# Substitutions in a minibinder against an Armatimonas VapC toxin

A tryptophan near the C terminus marks a largely hydrophobic site on the target, a type II toxin-antitoxin system VapC family toxin from Armatimonas sp. Every structure and effect described here is computed, and none is measured.

Target sequence: MSVLERGGTSALTLTLKLSALPDSQIVTTIISYEEQCKGWLAKTSREKDEVLIRAYLQLGQHLEIYAGMTVLPYDAAAYTIFQELQAQKLRVGTQDLKIAAIVLVNGATLLTRNTQDFSRVPNLNFADWTA

Starting 93-residue minibinder: SLSALGQLAMVYIVQPDRDLPEPPEPEEPLTPAERAARGEEIFRNAWAVVSRETGSTAPPTEADRAQARKYFDTLSDGELERLLAVMRERAAQ

This is the structural model for those sequences.
Amino acid sequence: MSVLERGGTSALTLTLKLSALPDSQIVTTIISYEEQCKGWLAKTSREKDEVLIRAYLQLGQHLEIYAGMTVLPYDAAAYTIFQELQAQKLRVGTQDLKIAAIVLVNGATLLTRNTQDFSRVPNLNFADWTA
Amino acid sequence: SLSALGQLAMVYIVQPDRDLPEPPEPEEPLTPAERAARGEEIFRNAWAVVSRETGSTAPPTEADRAQARKYFDTLSDGELERLLAVMRERAAQ
Repeated sequence: MSVLERGGTSALTLTLKLSALPDSQIVTTIISYEEQCKGWLAKTSREKDEVLIRAYLQLGQHLEIYAGMTVLPYDAAAYTIFQELQAQKLRVGTQDLKIAAIVLVNGATLLTRNTQDFSRVPNLNFADWTA
Repeated sequence: SLSALGQLAMVYIVQPDRDLPEPPEPEEPLTPAERAARGEEIFRNAWAVVSRETGSTAPPTEADRAQARKYFDTLSDGELERLLAVMRERAAQ
């Protein structure tokens, strides 16, 4: 992973804010994991030579990162909320609605840079901590 | 804990707070010079963590320092002291 290809200002701010929280409060979703996996599998199917070697190393790092995190499930409660959101025709992508549903089920706050799309979801708490 | 930098493209979810106790305030307010010294140490430790976890050797820029100072200015003395303790610990790992 060209992980944060730079430690720039956005990475520092996020690190400081996340460091102020217990690790148990910092979680991800199974949908987020799925999206990352799709990206890496596409890359390992496409790339060659040294780029391919690096892609497999990054895939391995991805596995280790997620193995160390709590991953929130897409369960029956999330599915019910997803269906309610989908019925409202909110002009939000299907995968983003699944993420929003998981966040709502758990009463959590979503950290995202995509504030425009997620602002359309009613009652969703979200923030961009890179800004 | 995971490298936050490796995950900028990831969606992070902050679960509802299991009520964190308020950080204790120092008995006397920190002076501006004392707050600046704390901020400088926090920044050095945070930059070390970020650099280690990303493999970057780039030095910090003034923009990096200015953004960190803006964030530190939003913190109470107690919050600043707590963040210092956390960043010392993470940098030592």

Binder residues 11 to 14 form a strand that pairs with the target backbone, while three binder helices gather around the target helix bearing Leu12 and Leu16. Each trial modifies the parent sequence, meaning the best design so far.

## Trial 1: leucine in place of Pro16, tyrosine in place of Thr54

These substitutions leave the predicted stability of the complex about unchanged, and neither is kept. Pro16, in the loop after the strand, rests on target Gly107 and Ala108. Leucine instead meets target Gln25 and Val27, with a backbone hydrogen bond to Gln25. Helix position 54 only grazes the target with either side chain. The pose shifts, apparently trading comparable contacts.

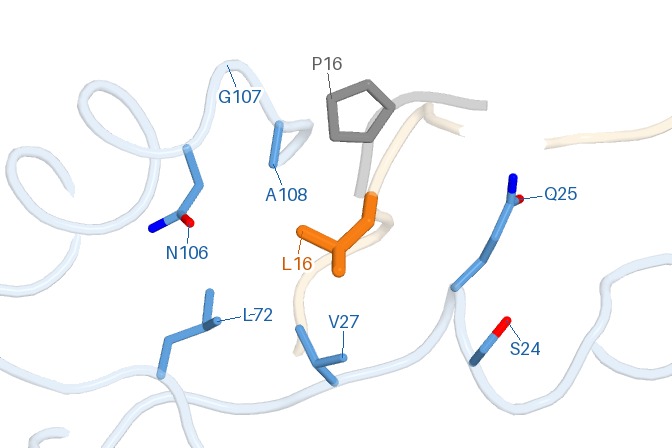
Leucine in place of Pro16 near target Gln25, Val27, Gly107 and Ala108, with the old side chain gray, the new orange and target residues blue. Each close-up shows one of several predicted models, with close polar atoms joined by dashes; a bond that most other predictions lack is treated as absent in the text.

## Trial 2: threonine in place of Asp17

Incorporating threonine is expected to make little difference to affinity, so the parent stands. The loop aspartate hydrogen bonds to target Gln25, which threonine scarcely reaches, suggesting that this bond is dispensable.

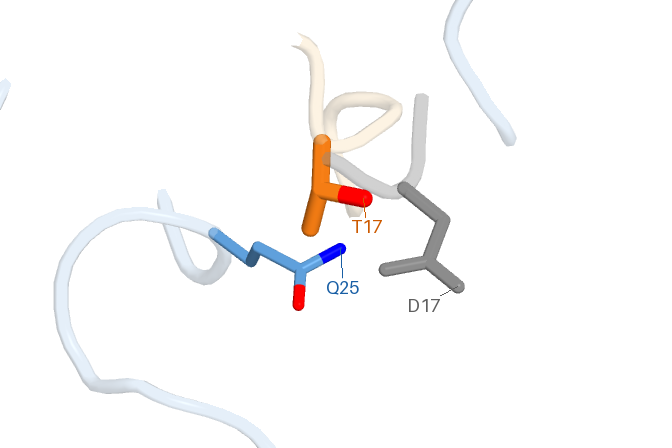
Threonine in place of Asp17, beside target Gln25.

## Trial 3: glutamate in place of Ile13

The glutamate variant is predicted to bind more loosely and is discarded. Ile13, in the strand, pairs with the backbone of target Val27 and nestles against Val27, Thr29, Val103 and Leu110. The variant yields no reliable pose, plausibly because burying a charge among these mostly nonpolar groups is costly.

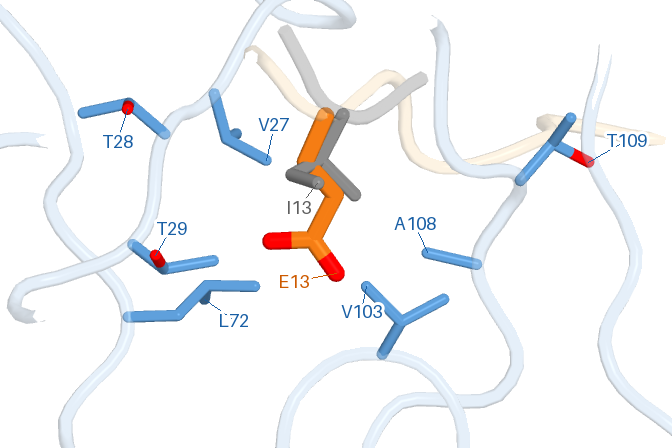
Glutamate in place of Ile13, among target Val27, Thr29 and Val103.

## Trial 4: leucine in place of Arg18

This variant is modelled to associate about as readily as the parent, which is retained. The loop arginine only brushes target Ser24, and leucine makes no lasting contact, so little seems to be at stake.

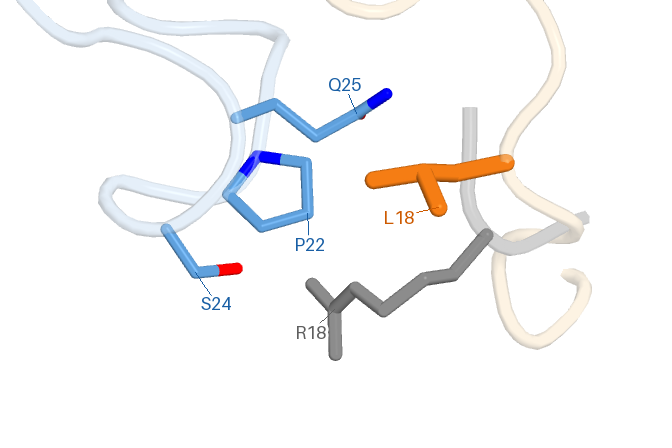
Leucine in place of Arg18, near target Pro22, Ser24 and Gln25.

## Trial 5: glutamate in place of Arg18, glutamine in place of Arg90

The computed interface is likely on a par with the parent's, and the pair is dropped. Glu18 makes no steady contact. In the third helix, Gln90 preserves the arginine's hydrogen bond to target Ser19, a neutral partner that appears not to need a positive charge.

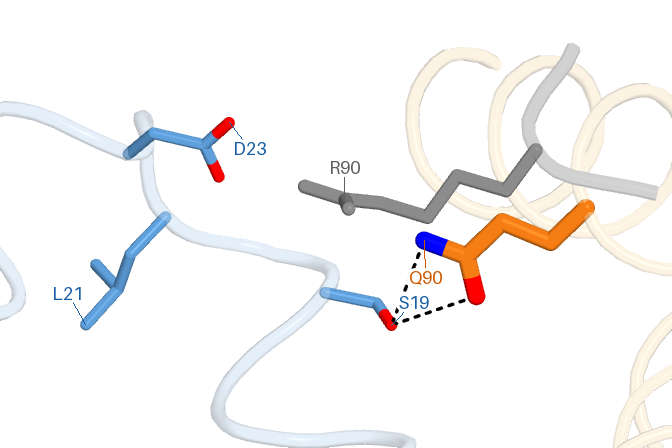
Glutamine in place of Arg90, near target Ser19, Leu21 and Asp23.

## Trial 6: leucine in place of Gln15

The sequence containing leucine binds more tightly in the prediction and becomes the parent. Just past the strand, Gln15 pairs with the backbone of target Gln25 and leans on Val27. Leucine keeps both contacts, packs against Gln25 and adds another hydrogen bond to it through the binder backbone. A nonpolar side chain of similar reach probably seats the loop better.

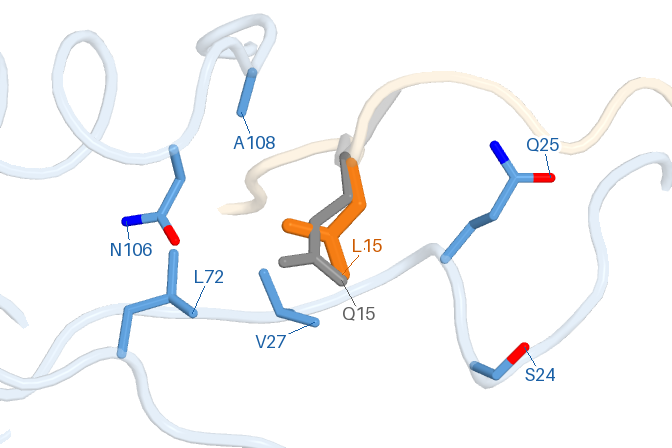
Leucine in place of Gln15, near target Gln25, Val27 and Leu72.

## Trial 7: tyrosine in place of Ile13

Tyrosine destabilizes the modelled complex and is not kept. It retains the isoleucine's contacts, reaches target Ile99 and hydrogen bonds to target Ser32. However, binder Val11 loses target Ser32, and binder Pro16 loses target Ala108. The bulky ring may gain its contacts by unsettling its neighbours.

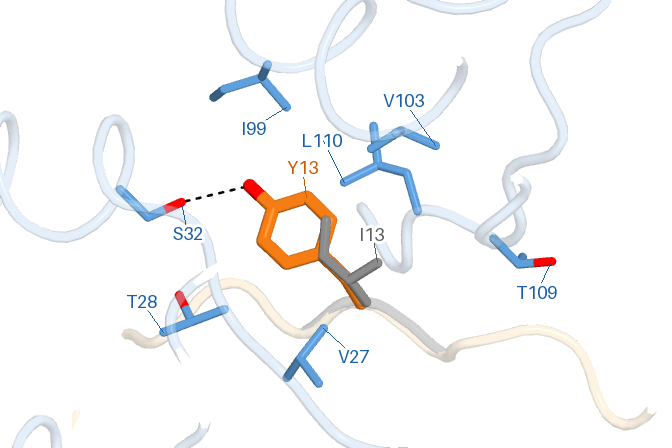
Tyrosine in place of Ile13, among target Val27, Ser32, Ile99 and Leu110.

## Trial 8: asparagine in place of Asp17, aspartate in place of Leu20

Incorporating these loop substitutions boosts predicted affinity, and both are carried forward. Asn17 packs against target Gln25, which the parent's aspartate now only skims, while Asp20 gives up most of the leucine's contact with target Pro22. Binder Leu83 also settles onto target Ala20. Neither substitution can be credited separately.

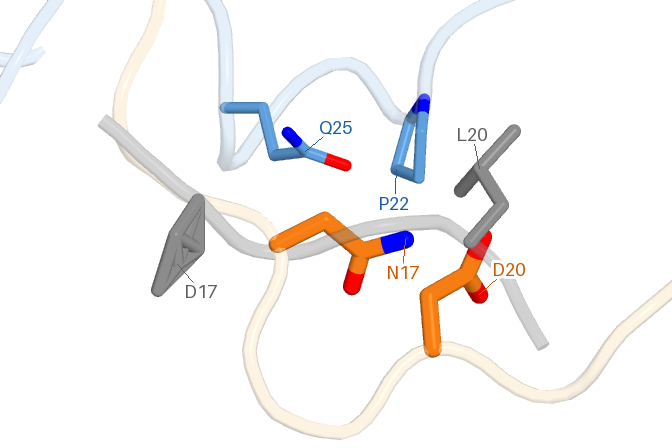
Aspartate in place of Leu20 and asparagine in place of Asp17, near target Pro22 and Gln25, with the old binder overlaid on the new pose.

## Trial 9: aspartate in place of Glu53, alanine in place of Glu81

The resulting design is predicted to bind about as tightly as the parent, which stays. Neither helix position holds a contact with the target before or after, consistent with the lack of effect.

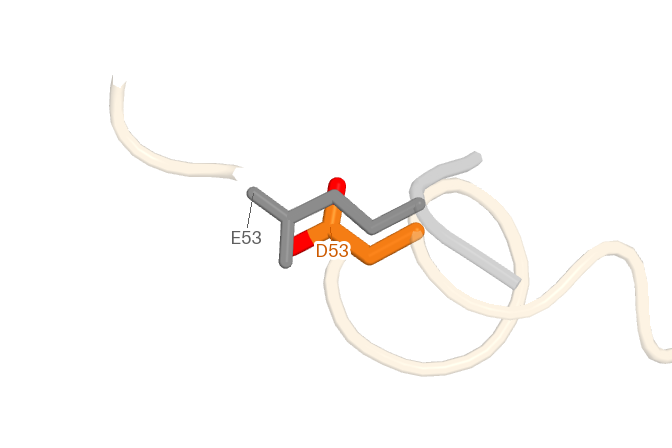
Aspartate in place of Glu53, with no target residue close enough to show.

## Trial 10: tyrosine in place of Leu5

The tyrosine variant associates about as readily in the model and is set aside. In this parent, Leu5 of the N-terminal loop has no stable partner, whereas tyrosine reaches target Leu14, Arg113 and Thr130. The contacts do not explain why this brings no gain.

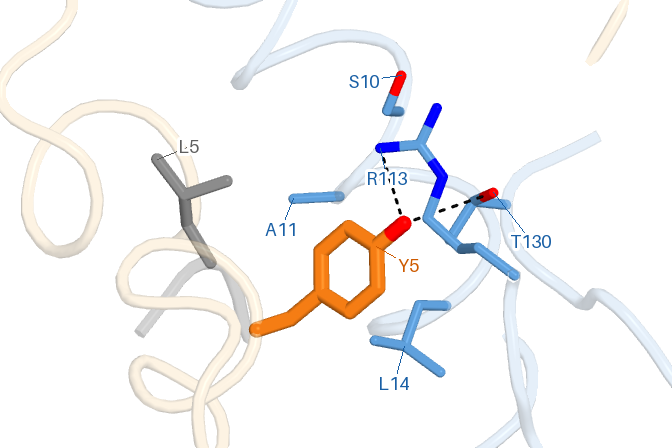
Tyrosine in place of Leu5, near target Leu14, Arg113 and Thr130, with the old binder overlaid on the new pose.

## Trial 11: glutamine in place of Ser51

The predicted interface is likely equal to the parent's, so serine remains. Neither polar side chain engages the target persistently from this position in the first helix.

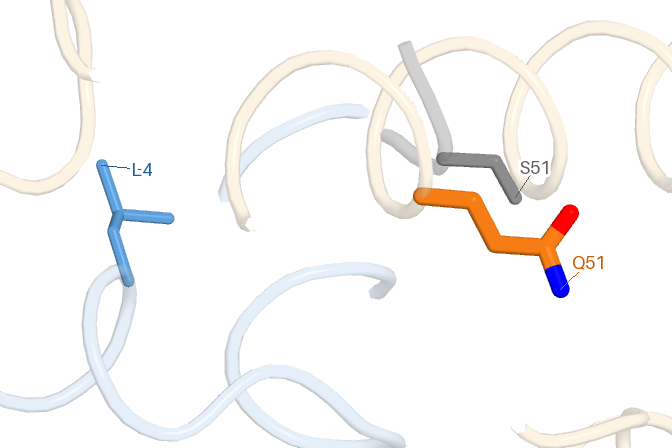
Glutamine in place of Ser51, near target Leu4.

## Trial 12: tyrosine in place of Leu2, threonine in place of Val86

The sequence containing both is computed to bind more tightly and becomes the parent. Position 2, at the N terminus, has no settled contact with either side chain, and Thr86 in the third helix rests on target Ser19 as valine does. Elsewhere, binder Trp47 gains target Gly8 and binder Asp64 gains target Thr9. The local contacts do not account for the improvement.

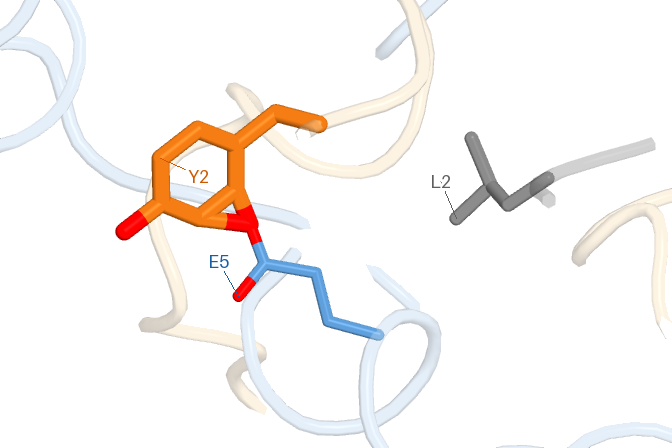
Tyrosine in place of Leu2, near target Glu5, with the old binder overlaid on the new pose.

## Trial 13: methionine in place of Val50

Methionine makes the predicted complex less stable and is rejected. From the first helix, Val50 fits against target Gly8, Ala11 and Thr15. Methionine keeps Ala11 and finds Leu12 but loses the other two. The longer side chain probably suits this close approach between helices less well.

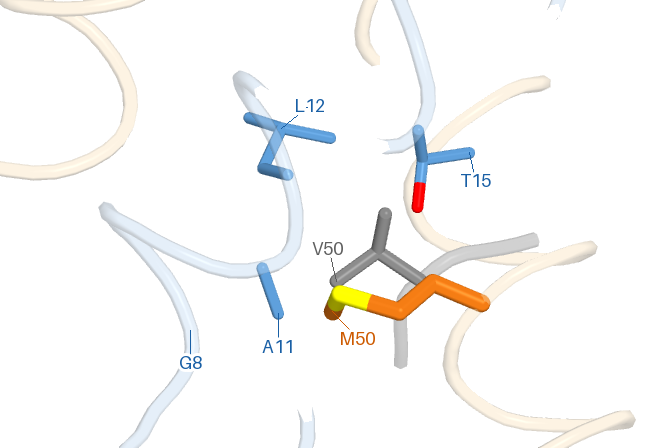
Methionine in place of Val50, facing target Gly8, Ala11, Leu12 and Thr15.

## Trial 14: leucine in place of Val11, methionine in place of Val14

Incorporating these strand substitutions is expected to reduce affinity, and both valines stay. Leu11 trades target Ser32 for Leu110. Met14 keeps target Leu21 and Trp129 and gains Gln25, Ile26 and Thr109, but loses Leu111. The backbone hydrogen bonds survive. Valine's β-branched shape favors strands and may fit better, although either substitution could be responsible.

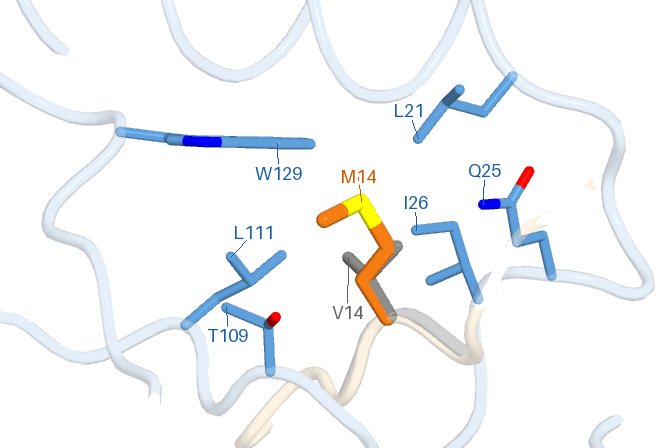
Methionine in place of Val14, among target Leu21, Ile26, Leu111 and Trp129.

## Trial 15: phenylalanine in place of Tyr71

The phenylalanine variant is a tighter predicted binder and becomes the parent. In the second helix, Tyr71 lies on target Leu16 and Lys17, and phenylalanine adds Ala20. Removing the hydroxyl plausibly lets the ring sit closer to this nonpolar patch. Binder Asp20 also gains a hydrogen bond to target Ser24, and binder Arg82 meets target Pro22.

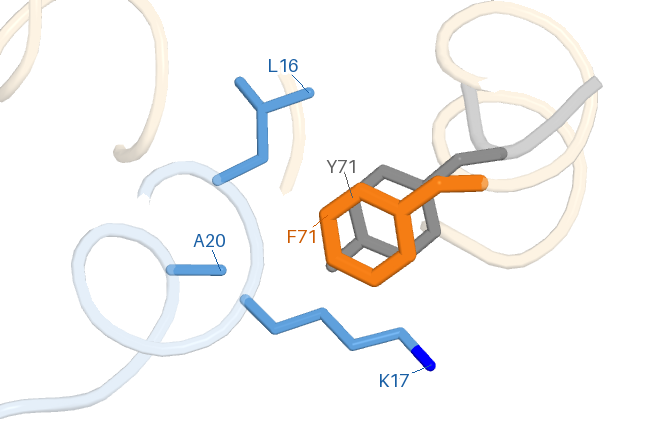
Phenylalanine in place of Tyr71, against target Leu16, Lys17 and Ala20.

## Trial 16: tyrosine in place of Leu5, valine in place of Thr86

This variant is expected to associate about as readily as the parent, which is kept. Leu5 now rests on target Leu4, whereas tyrosine only glances off target Thr15. Val86 touches target Ser19 just as threonine does, suggesting that the hydroxyl at position 86 is not essential.

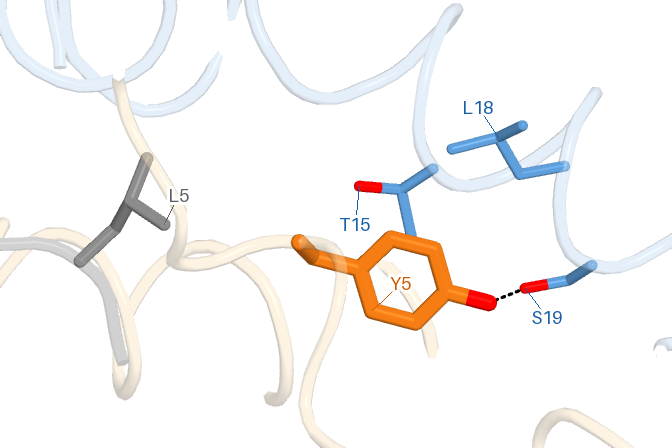
Tyrosine in place of Leu5, near target Thr15, Leu18 and Ser19, with the old binder overlaid on the new pose.

## Trial 17: valine in place of Leu15

The computed interface is far worse than the parent's, and leucine stays. Valine keeps the backbone pairing with target Gln25 but loses the second hydrogen bond and the packing on Gln25 and Val27. It turns to target Ala108, which binder Pro16 relinquishes. Since glutamine and leucine both reach Val27, valine is probably too short, or branches too near the backbone.

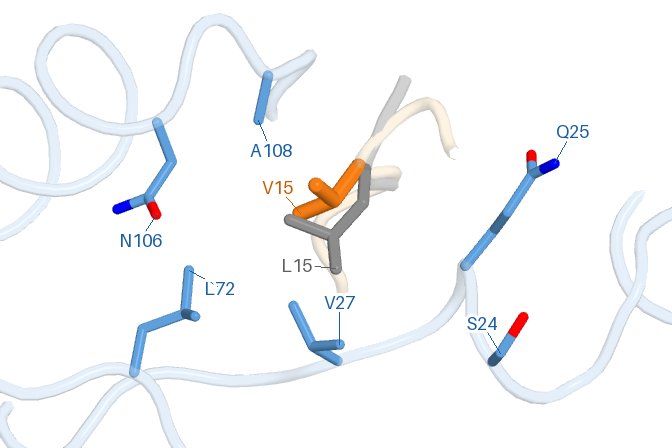
Valine in place of Leu15, near target Gln25, Val27 and Ala108.

## The final design

The best design comes from trial 15 and carries the substitutions Tyr2, Leu15, Asn17, Asp20, Phe71 and Thr86. Its interface is confidently predicted and ranks far above that of the starting design.

Final sequence: SYSALGQLAMVYIVLPNRDDPEPPEPEEPLTPAERAARGEEIFRNAWAVVSRETGSTAPPTEADRAQARKFFDTLSDGELERLLATMRERAAQ

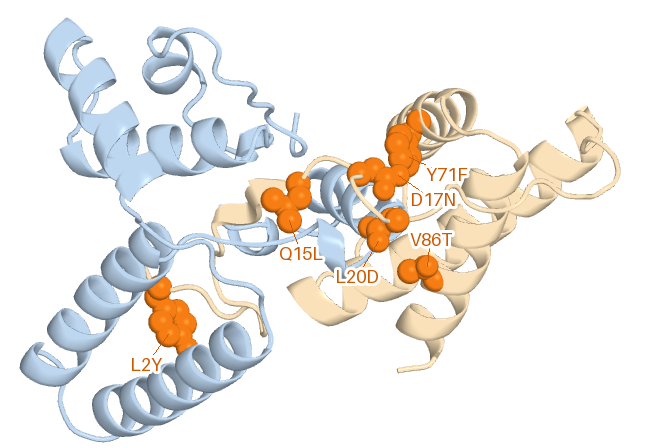
The whole final complex, with the target pale blue, the binder pale orange and side chains that differ from the start as orange spheres.

## What this target wants from a binder

The predictions favor a hydrophobic strand that pairs with target Val27, Thr109 and Leu111. Binder Tyr12 covers target Ile26, Met69 and Leu111, Ile13 fills the space by target Val103 and Leu110, and Val14 meets target Trp129. Position 15 does best with leucine, which reaches both Gln25 and Val27 of the target.

Against the target helix, the predictions favor a compact valine at binder position 50 and phenylalanine at 71. Binder Phe43, Trp47 and Phe72 add aromatic cover over target Leu12 and Leu16, although they are not varied here. Binder positions 18, 51, 53 and 81 appear tolerant, and either arginine or glutamine at 90 can bond to target Ser19.

The changes to avoid are a charge or a bulky ring at binder position 13, a long side chain at 50, joint enlargement of 11 and 14, and above all valine at 15.